The target was a chemosensory protein from Apinae.

Target sequence: MKVQILLLFTIFILTSFTEAHRDTTSNFLMDRSYVLKQIDCVLKIKECDAIGKKIIALLPEAVNNHCRKCTSRQAALANKLMIFMEQNYPNQWRLILQYYKTTK

Starting minibinder sequence: SEETLRANRAMLNEVMRNQQDVIRAKRRARENGDRELLRRALERIERLKERVEARPHSAPAREMFLFELDSQAEQLEELLAELEAAAAQ

In silico complex, binder last:
Amino acid sequence: MKVQILLLFTIFILTSFTEAHRDTTSNFLMDRSYVLKQIDCVLKIKECDAIGKKIIALLPEAVNNHCRKCTSRQAALANKLMIFMEQNYPNQWRLILQYYKTTK
Amino acid sequence: SEETLRANRAMLNEVMRNQQDVIRAKRRARENGDRELLRRALERIERLKERVEARPHSAPAREMFLFELDSQAEQLEELLAELEAAAAQ
């Protein structure tokens, strides 16, 4: 279900770049240096690339509202990323949760 | 700048380590009622905040570090108040 929705979303976004986006997503999760770069940008210690900016745009909705305003594709991606972060980068994930919740 | 990035990364590591210290201090204070452990942990957080102000962090990183350190202090202050109330009975 979620994999099929992700593939449909990828096809919809794009013409010539859709296949690259799906491959980039898989490489993103398997490439430790790129994952660490994204974590650094999410934690504000370095600038974000286009993917990091999309992640930051999704984070408040994902962590505060269970991605209620997300598309099904965004929600599936957020869930996969949150599980990955909890399993592989728990200390960084705790900081991300603390910072991106809407409490003041 | 590369100096800013190094300062940001070093402080990120210090802030993450200090959260583990906070967890340990809270656990021990719950076990033995040692409120002074909590006060000392709060003093360490104040020294960390001073170092955040003294280092060449980017503005977004400085804001994030201070936010997290305030959150760590709140955890300690909450338990300290709980233990002080229990001791007053």

All structures and binding outcomes described here were computational predictions, and none was measured in the laboratory.

Trial 1 introduced p.Arg9Lys into helix 1 of the binder and gave a predicted loss against the starting design. Arg9 had formed a salt bridge with target Asp40, despite lying near the like charge of target Lys46. With lysine, the binder could not be placed on the target with confidence. Both side chains are positive, so charge alone was apparently insufficient, and the broad, flat end of arginine may have suited the site better than a small amino group. The starting design remained the parent sequence, the running best on which each trial was built.

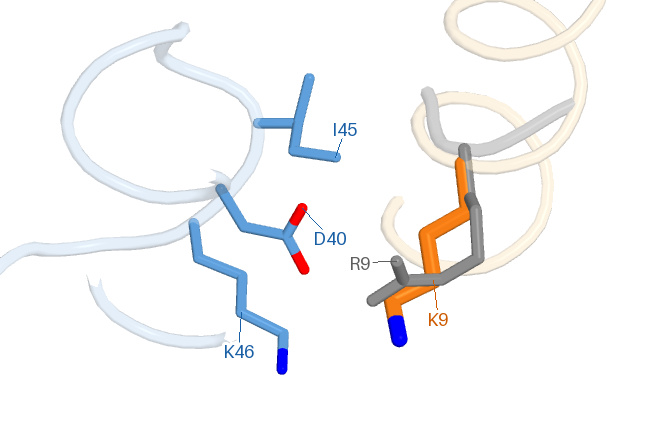
The p.Arg9Lys substitution beside target Asp40, Ile45 and Lys46, with the old side chain in gray, the new one in orange and target residues in blue. Dashes in these pictures mark polar contacts in a single prediction; the description keeps to bonds found in a majority of the models.

In trial 2, p.Asn8Trp made the modelled interaction much weaker. Asn8, also in helix 1, had rested against target Ile45 and formed a hydrogen bond to its backbone. The tryptophan variant had no reliable binding arrangement from which to read new contacts. A bulky indole probably could not fit where a small amide had approached the target main chain so closely. The substitution was dropped.

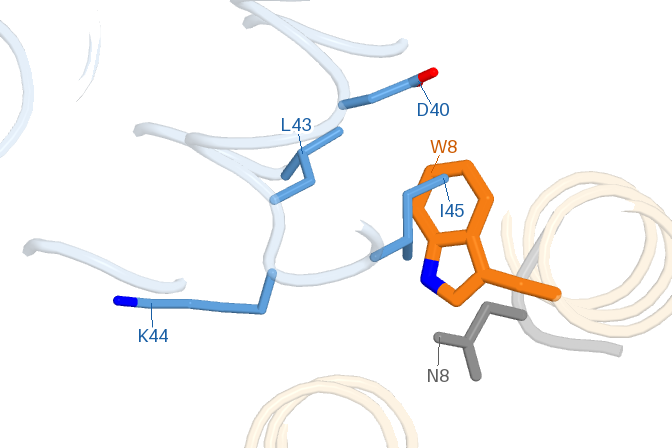
The p.Asn8Trp variant laid onto the parent pose, with target Asp40, Leu43, Lys44 and Ile45.

Trial 3 tested p.Phe67Lys in helix 3, and the result was a large predicted gain. Phe67 had lain against target Gln98 and Tyr99. Lys67 kept the Tyr99 contact and added a hydrogen bond to that residue's backbone. Elsewhere, binder Glu63 came into contact with Tyr99, while target Arg94 acquired a hydrogen bond with binder Gln19 and a salt bridge with binder Glu68. Lysine plausibly suited the site because its hydrocarbon stem can lie along a ring while its amino group reaches a carbonyl oxygen, although the more distant contacts may also have contributed. This variant became the parent sequence.

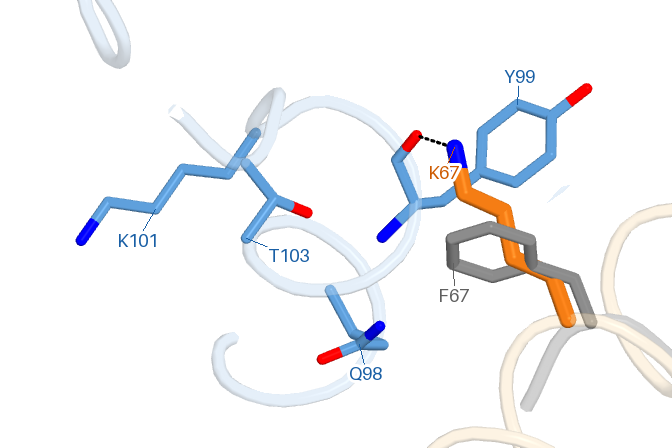
The p.Phe67Lys substitution with target Gln98, Tyr99, Lys101 and Thr103.

The substitution in trial 4, p.Gln20Lys, was predicted to be harmless but offered no advantage. Gln20 in helix 1 had formed a hydrogen bond with target Asn91, whereas Lys20 only grazed that residue. The bond was thus lost at no evident cost, which suggested that it contributed little by itself. The parent sequence kept Gln20.

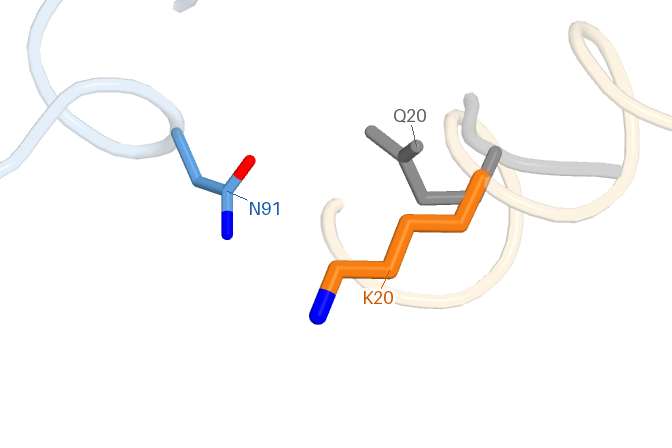
Close-up of p.Gln20Lys and target Asn91.

In trial 5, p.Arg27Glu came out behind in the prediction. Neither arginine nor glutamate at this helix 1 position made a persistent contact with the target, but the hydrogen bond between binder Gln19 and target Arg94 disappeared. The charge reversal may have acted indirectly, through the binder's own structure or electrostatics; contacts at the site itself did not explain the loss. Arg27 was retained.

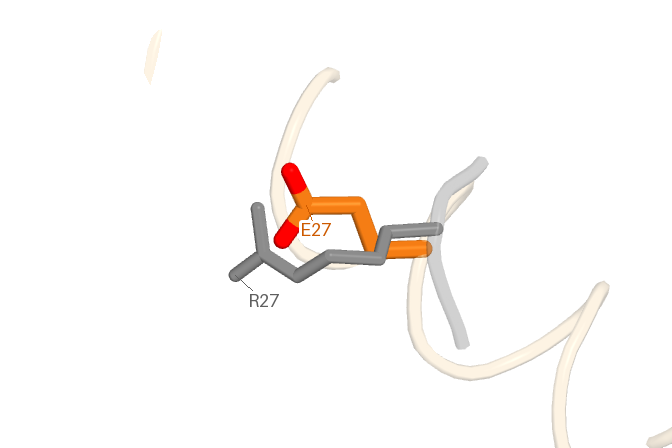
Close-up of p.Arg27Glu, with no target residue near enough to be drawn.

Trial 6 made the substitution p.Arg9Tyr, which left the modelled interaction about as strong as before. In place of the arginine salt bridge, Tyr9 formed a hydrogen bond with target Asp40 and leaned against both Asp40 and target Ile45. Binder Leu12 lost its contact with target Leu43. Taken with the lysine result, this suggested that a large, flat group able to donate a hydrogen bond mattered more here than a positive charge. The parent sequence was unchanged.

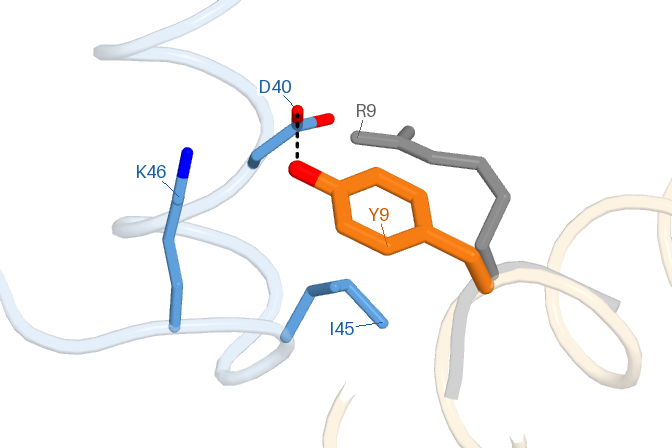
The p.Arg9Tyr substitution near target Asp40, Ile45 and Lys46.

The variant in trial 7, p.Met16Arg, was expected to be a much weaker binder. Met16 had extended from helix 1 onto a helical patch formed by target Asn91, Gln92 and Leu95. With arginine, no dependable model of the complex emerged. Arginine is long and flexible like methionine, but its charged end is costly to withdraw from water and was probably a poor partner for Leu95. It was not carried forward.

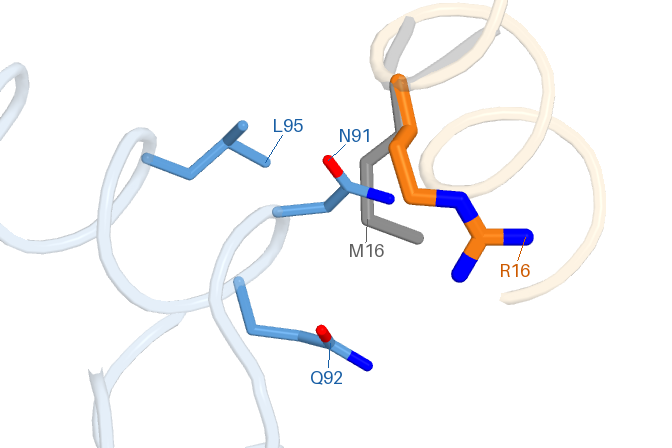
The p.Met16Arg variant superimposed on the parent pose, with target Asn91, Gln92 and Leu95.

Trial 8 placed p.Gln72Leu in helix 3 and produced a large predicted loss. Gln72 had made only marginal contact with target Arg94, yet the position of the leucine variant on the target was uncertain. A polar amide may be better tolerated than a hydrocarbon next to a charged residue, but so faint a contact did not account for the size of the effect. Gln72 stayed in the parent sequence.

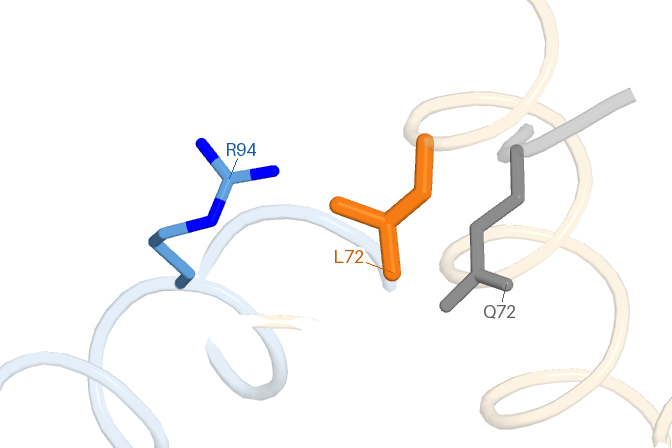
Close-up of p.Gln72Leu and target Arg94.

In trial 9, p.Met16Asn was predicted to be very harmful. Where methionine had covered target Asn91, Gln92 and Leu95, Asn16 scarcely reached Leu95. Other helix 1 contacts also went: binder Leu12 left target Leu43, and binder Gln19 and Gln20 lost their hydrogen bonds to target Arg94 and Asn91, respectively. The short polar side chain seemed unable to fill the space, and the wider losses suggested that Met16 helped to seat the whole helix. The variant was set aside.

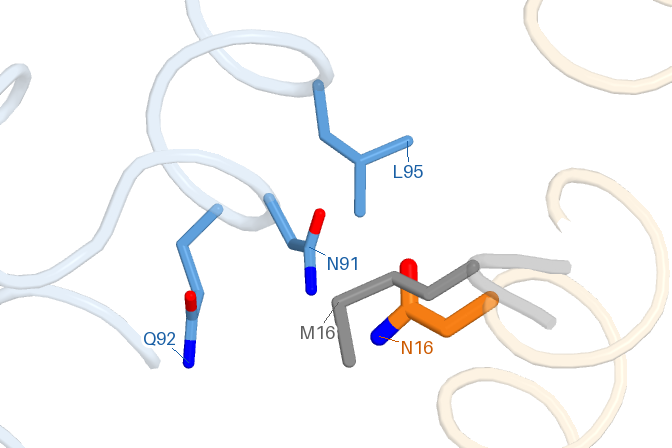
The p.Met16Asn substitution facing target Asn91, Gln92 and Leu95.

Trial 10 examined p.Gln75Phe, which came out roughly level with the parent sequence in the prediction. Gln75 in helix 3 had just brushed target Arg94, and Phe75 found no lasting partner. Binder Met64 gained contact with target Lys44, while binder Glu63 separated from target Tyr99 and binder Glu68 lost its salt bridge with Arg94. Position 75 appeared too peripheral for an aromatic ring to help, and the substitution was not adopted.

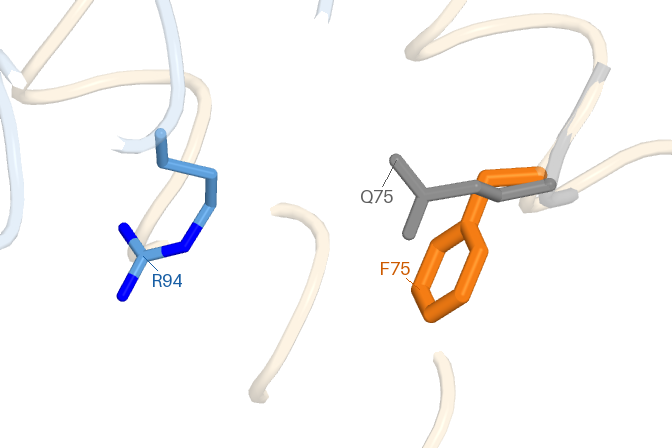
Close-up of p.Gln75Phe and target Arg94.

With p.Met64Ser in trial 11, the modelled interaction became far weaker. Met64 in helix 3 had nestled against target Leu43 and Tyr99, spanning two segments that lie far apart in the target sequence. The serine variant yielded no trustworthy placement. A small hydroxyl-bearing side chain presumably lacked both the reach and the nonpolar surface to cover these residues. The parent sequence kept its methionine.

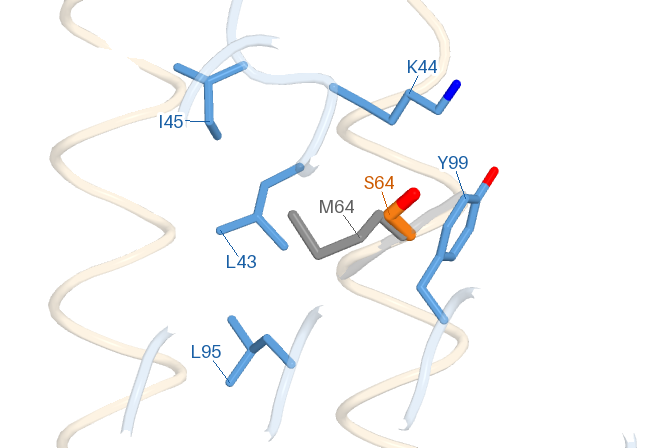
The p.Met64Ser variant laid onto the parent pose, with target Leu43, Lys44, Ile45, Leu95 and Tyr99.

Trial 12 tested p.Met64Ile at the same position and gave a predicted loss, though a smaller one than serine had. Ile64 preserved the contacts with target Leu43 and Tyr99 and also touched target Lys44 and Leu95. Binder Leu5 settled against target Ile45, and binder Glu68 against target Arg94. However, binder Asn8 lost its hydrogen bond to the Ile45 backbone, and binder Met16 lost contact with Leu95. The stiffer, branched side chain may have shifted how helix 1 met the target, at a cost that the added contacts did not repay. Met64 was again retained.

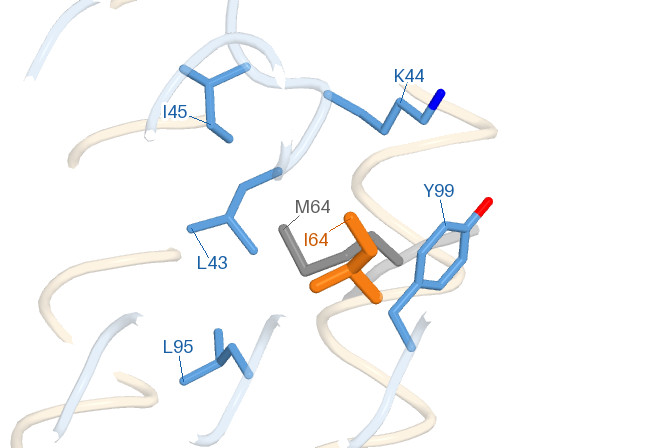
The p.Met64Ile substitution among target Leu43, Lys44, Ile45, Leu95 and Tyr99.

In trial 13, p.Met16Ser came out far behind in the prediction. Of the methionine contacts with target Asn91, Gln92 and Leu95, only a glancing touch on Leu95 remained. Unlike the asparagine variant, this one showed no losses elsewhere, which pointed to the local packing as important in itself. All three replacements were consistent with a need for a side chain that was both long and nonpolar. The parent sequence stood.

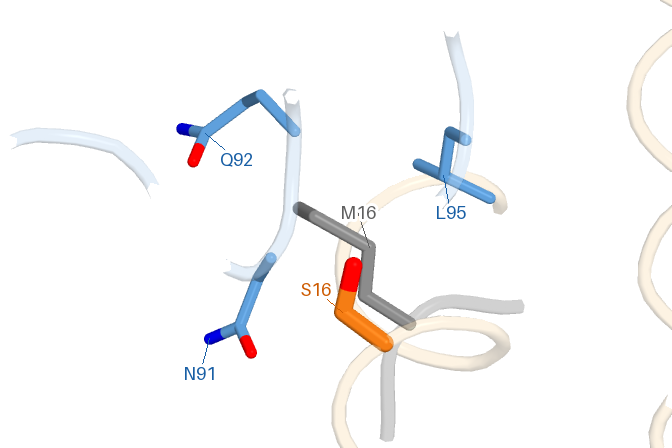
Close-up of p.Met16Ser with target Asn91, Gln92 and Leu95.

Trial 14 introduced p.Phe65Tyr, and the variant was expected to be a much weaker binder. Phe65 in helix 3 had pressed against target Ile45, but Tyr65 held no consistent target contact. Binder Leu12 gained contact with target Leu95, while the hydrogen bond from binder Asn8 to the Ile45 backbone was lost. Tyrosine differs only by a hydroxyl group, so the site probably lacked either room or a polar partner for it. The substitution was discarded.

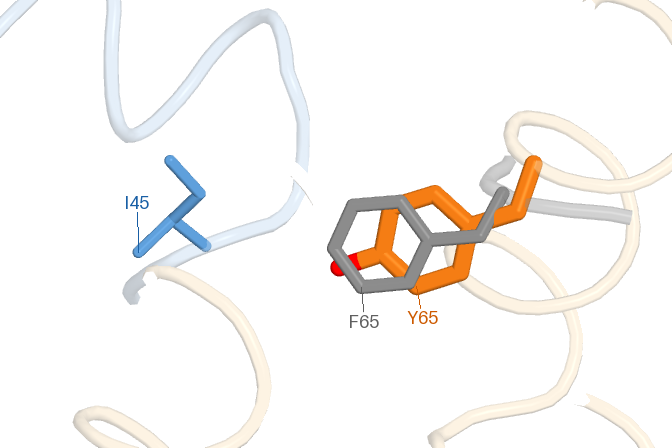
The p.Phe65Tyr substitution and target Ile45.

In trial 15, p.Leu12Met brought neither a predicted gain nor a loss. Leu12 in helix 1 had contacted target Leu43 and Ile45, and Met12 kept only Ile45. The position seemed to accept a different nonpolar side chain of similar size. As with p.Arg9Tyr, its contact with Leu43 appeared dispensable. Leu12 remained in the parent sequence.

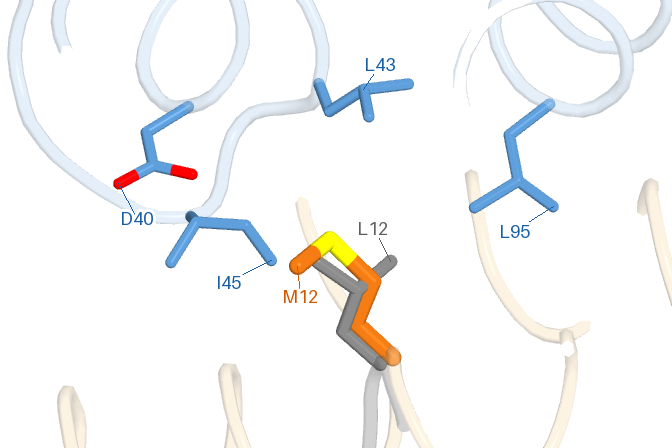
Close-up of p.Leu12Met with target Asp40, Leu43, Ile45 and Leu95.

The substitution in trial 16, p.Glu68Ile, was predicted to be helpful. Glu68 in helix 3 had formed a salt bridge with target Arg94 while lying against target Leu95. Ile68 gave up the bridge and contacted target Leu95, Gln98 and Tyr99. Binder Val15 and Gln19 also closed onto Leu95, and Gln19 exchanged its hydrogen bond to Arg94 for one to the backbone of target Asn91. Binder Met16 lost contact with Asn91, and binder Ser71 lost its hydrogen bond to Gln98. Fuller nonpolar coverage of Leu95 and Tyr99 probably outweighed the polar interactions given up. This variant became the parent sequence.

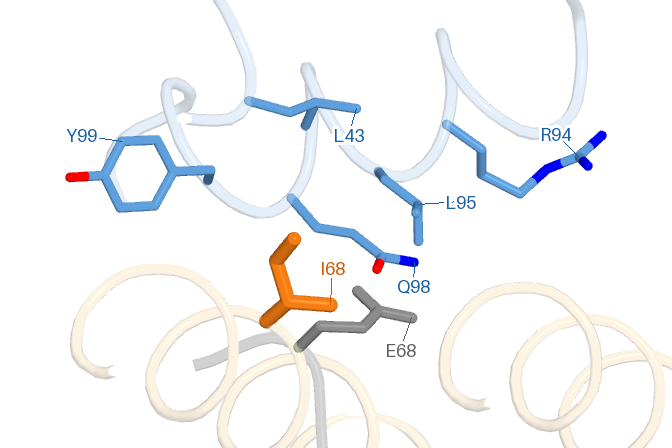
The p.Glu68Ile substitution with target Leu43, Arg94, Leu95, Gln98 and Tyr99.

The best design overall carried p.Phe67Lys/p.Glu68Ile. It was expected to be a much stronger binder than the starting design, and its interface was modelled with confidence.

Final sequence: SEETLRANRAMLNEVMRNQQDVIRAKRRARENGDRELLRRALERIERLKERVEARPHSAPAREMFLKILDSQAEQLEELLAELEAAAAQ

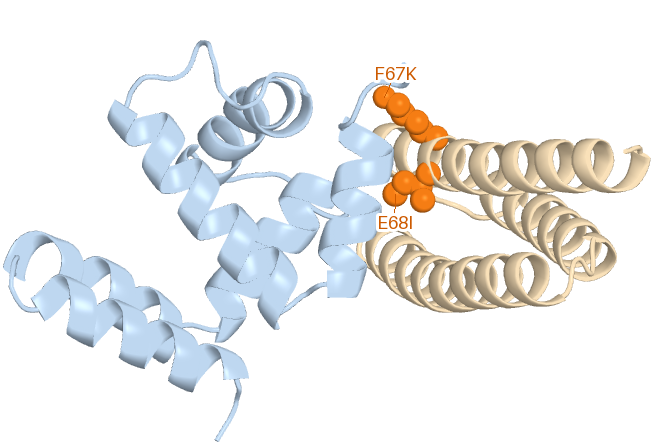
The whole final complex, with the target in pale blue, the binder in pale orange and the side chains of p.Phe67Lys/p.Glu68Ile as orange spheres.

Overall, the predictions favored a binder that used helices 1 and 3 to cover target Leu43, Ile45, Leu95 and Tyr99 with closely fitting nonpolar side chains. On the binder, this meant long, flexible methionines at positions 16 and 64, phenylalanine at 65, isoleucine rather than glutamate at 68, and leucine or methionine at 12. Around these, the predictions favored polar groups that reached the target backbone, from binder Asn8 to Ile45 and from binder Lys67 to Tyr99, together with a flat hydrogen-bond donor, arginine or tyrosine, at binder position 9 opposite target Asp40. Binder positions 20 and 75 each tolerated the one replacement tried.

The binder changes to avoid, according to the predictions, were short polar or charged residues at 16, serine or branched isoleucine at 64, a bulky ring at 8, lysine at 9 and an added hydroxyl at 65. Glutamate at 27 and leucine at 72 were also disfavored, although the residues they replaced had made little or no contact with the target.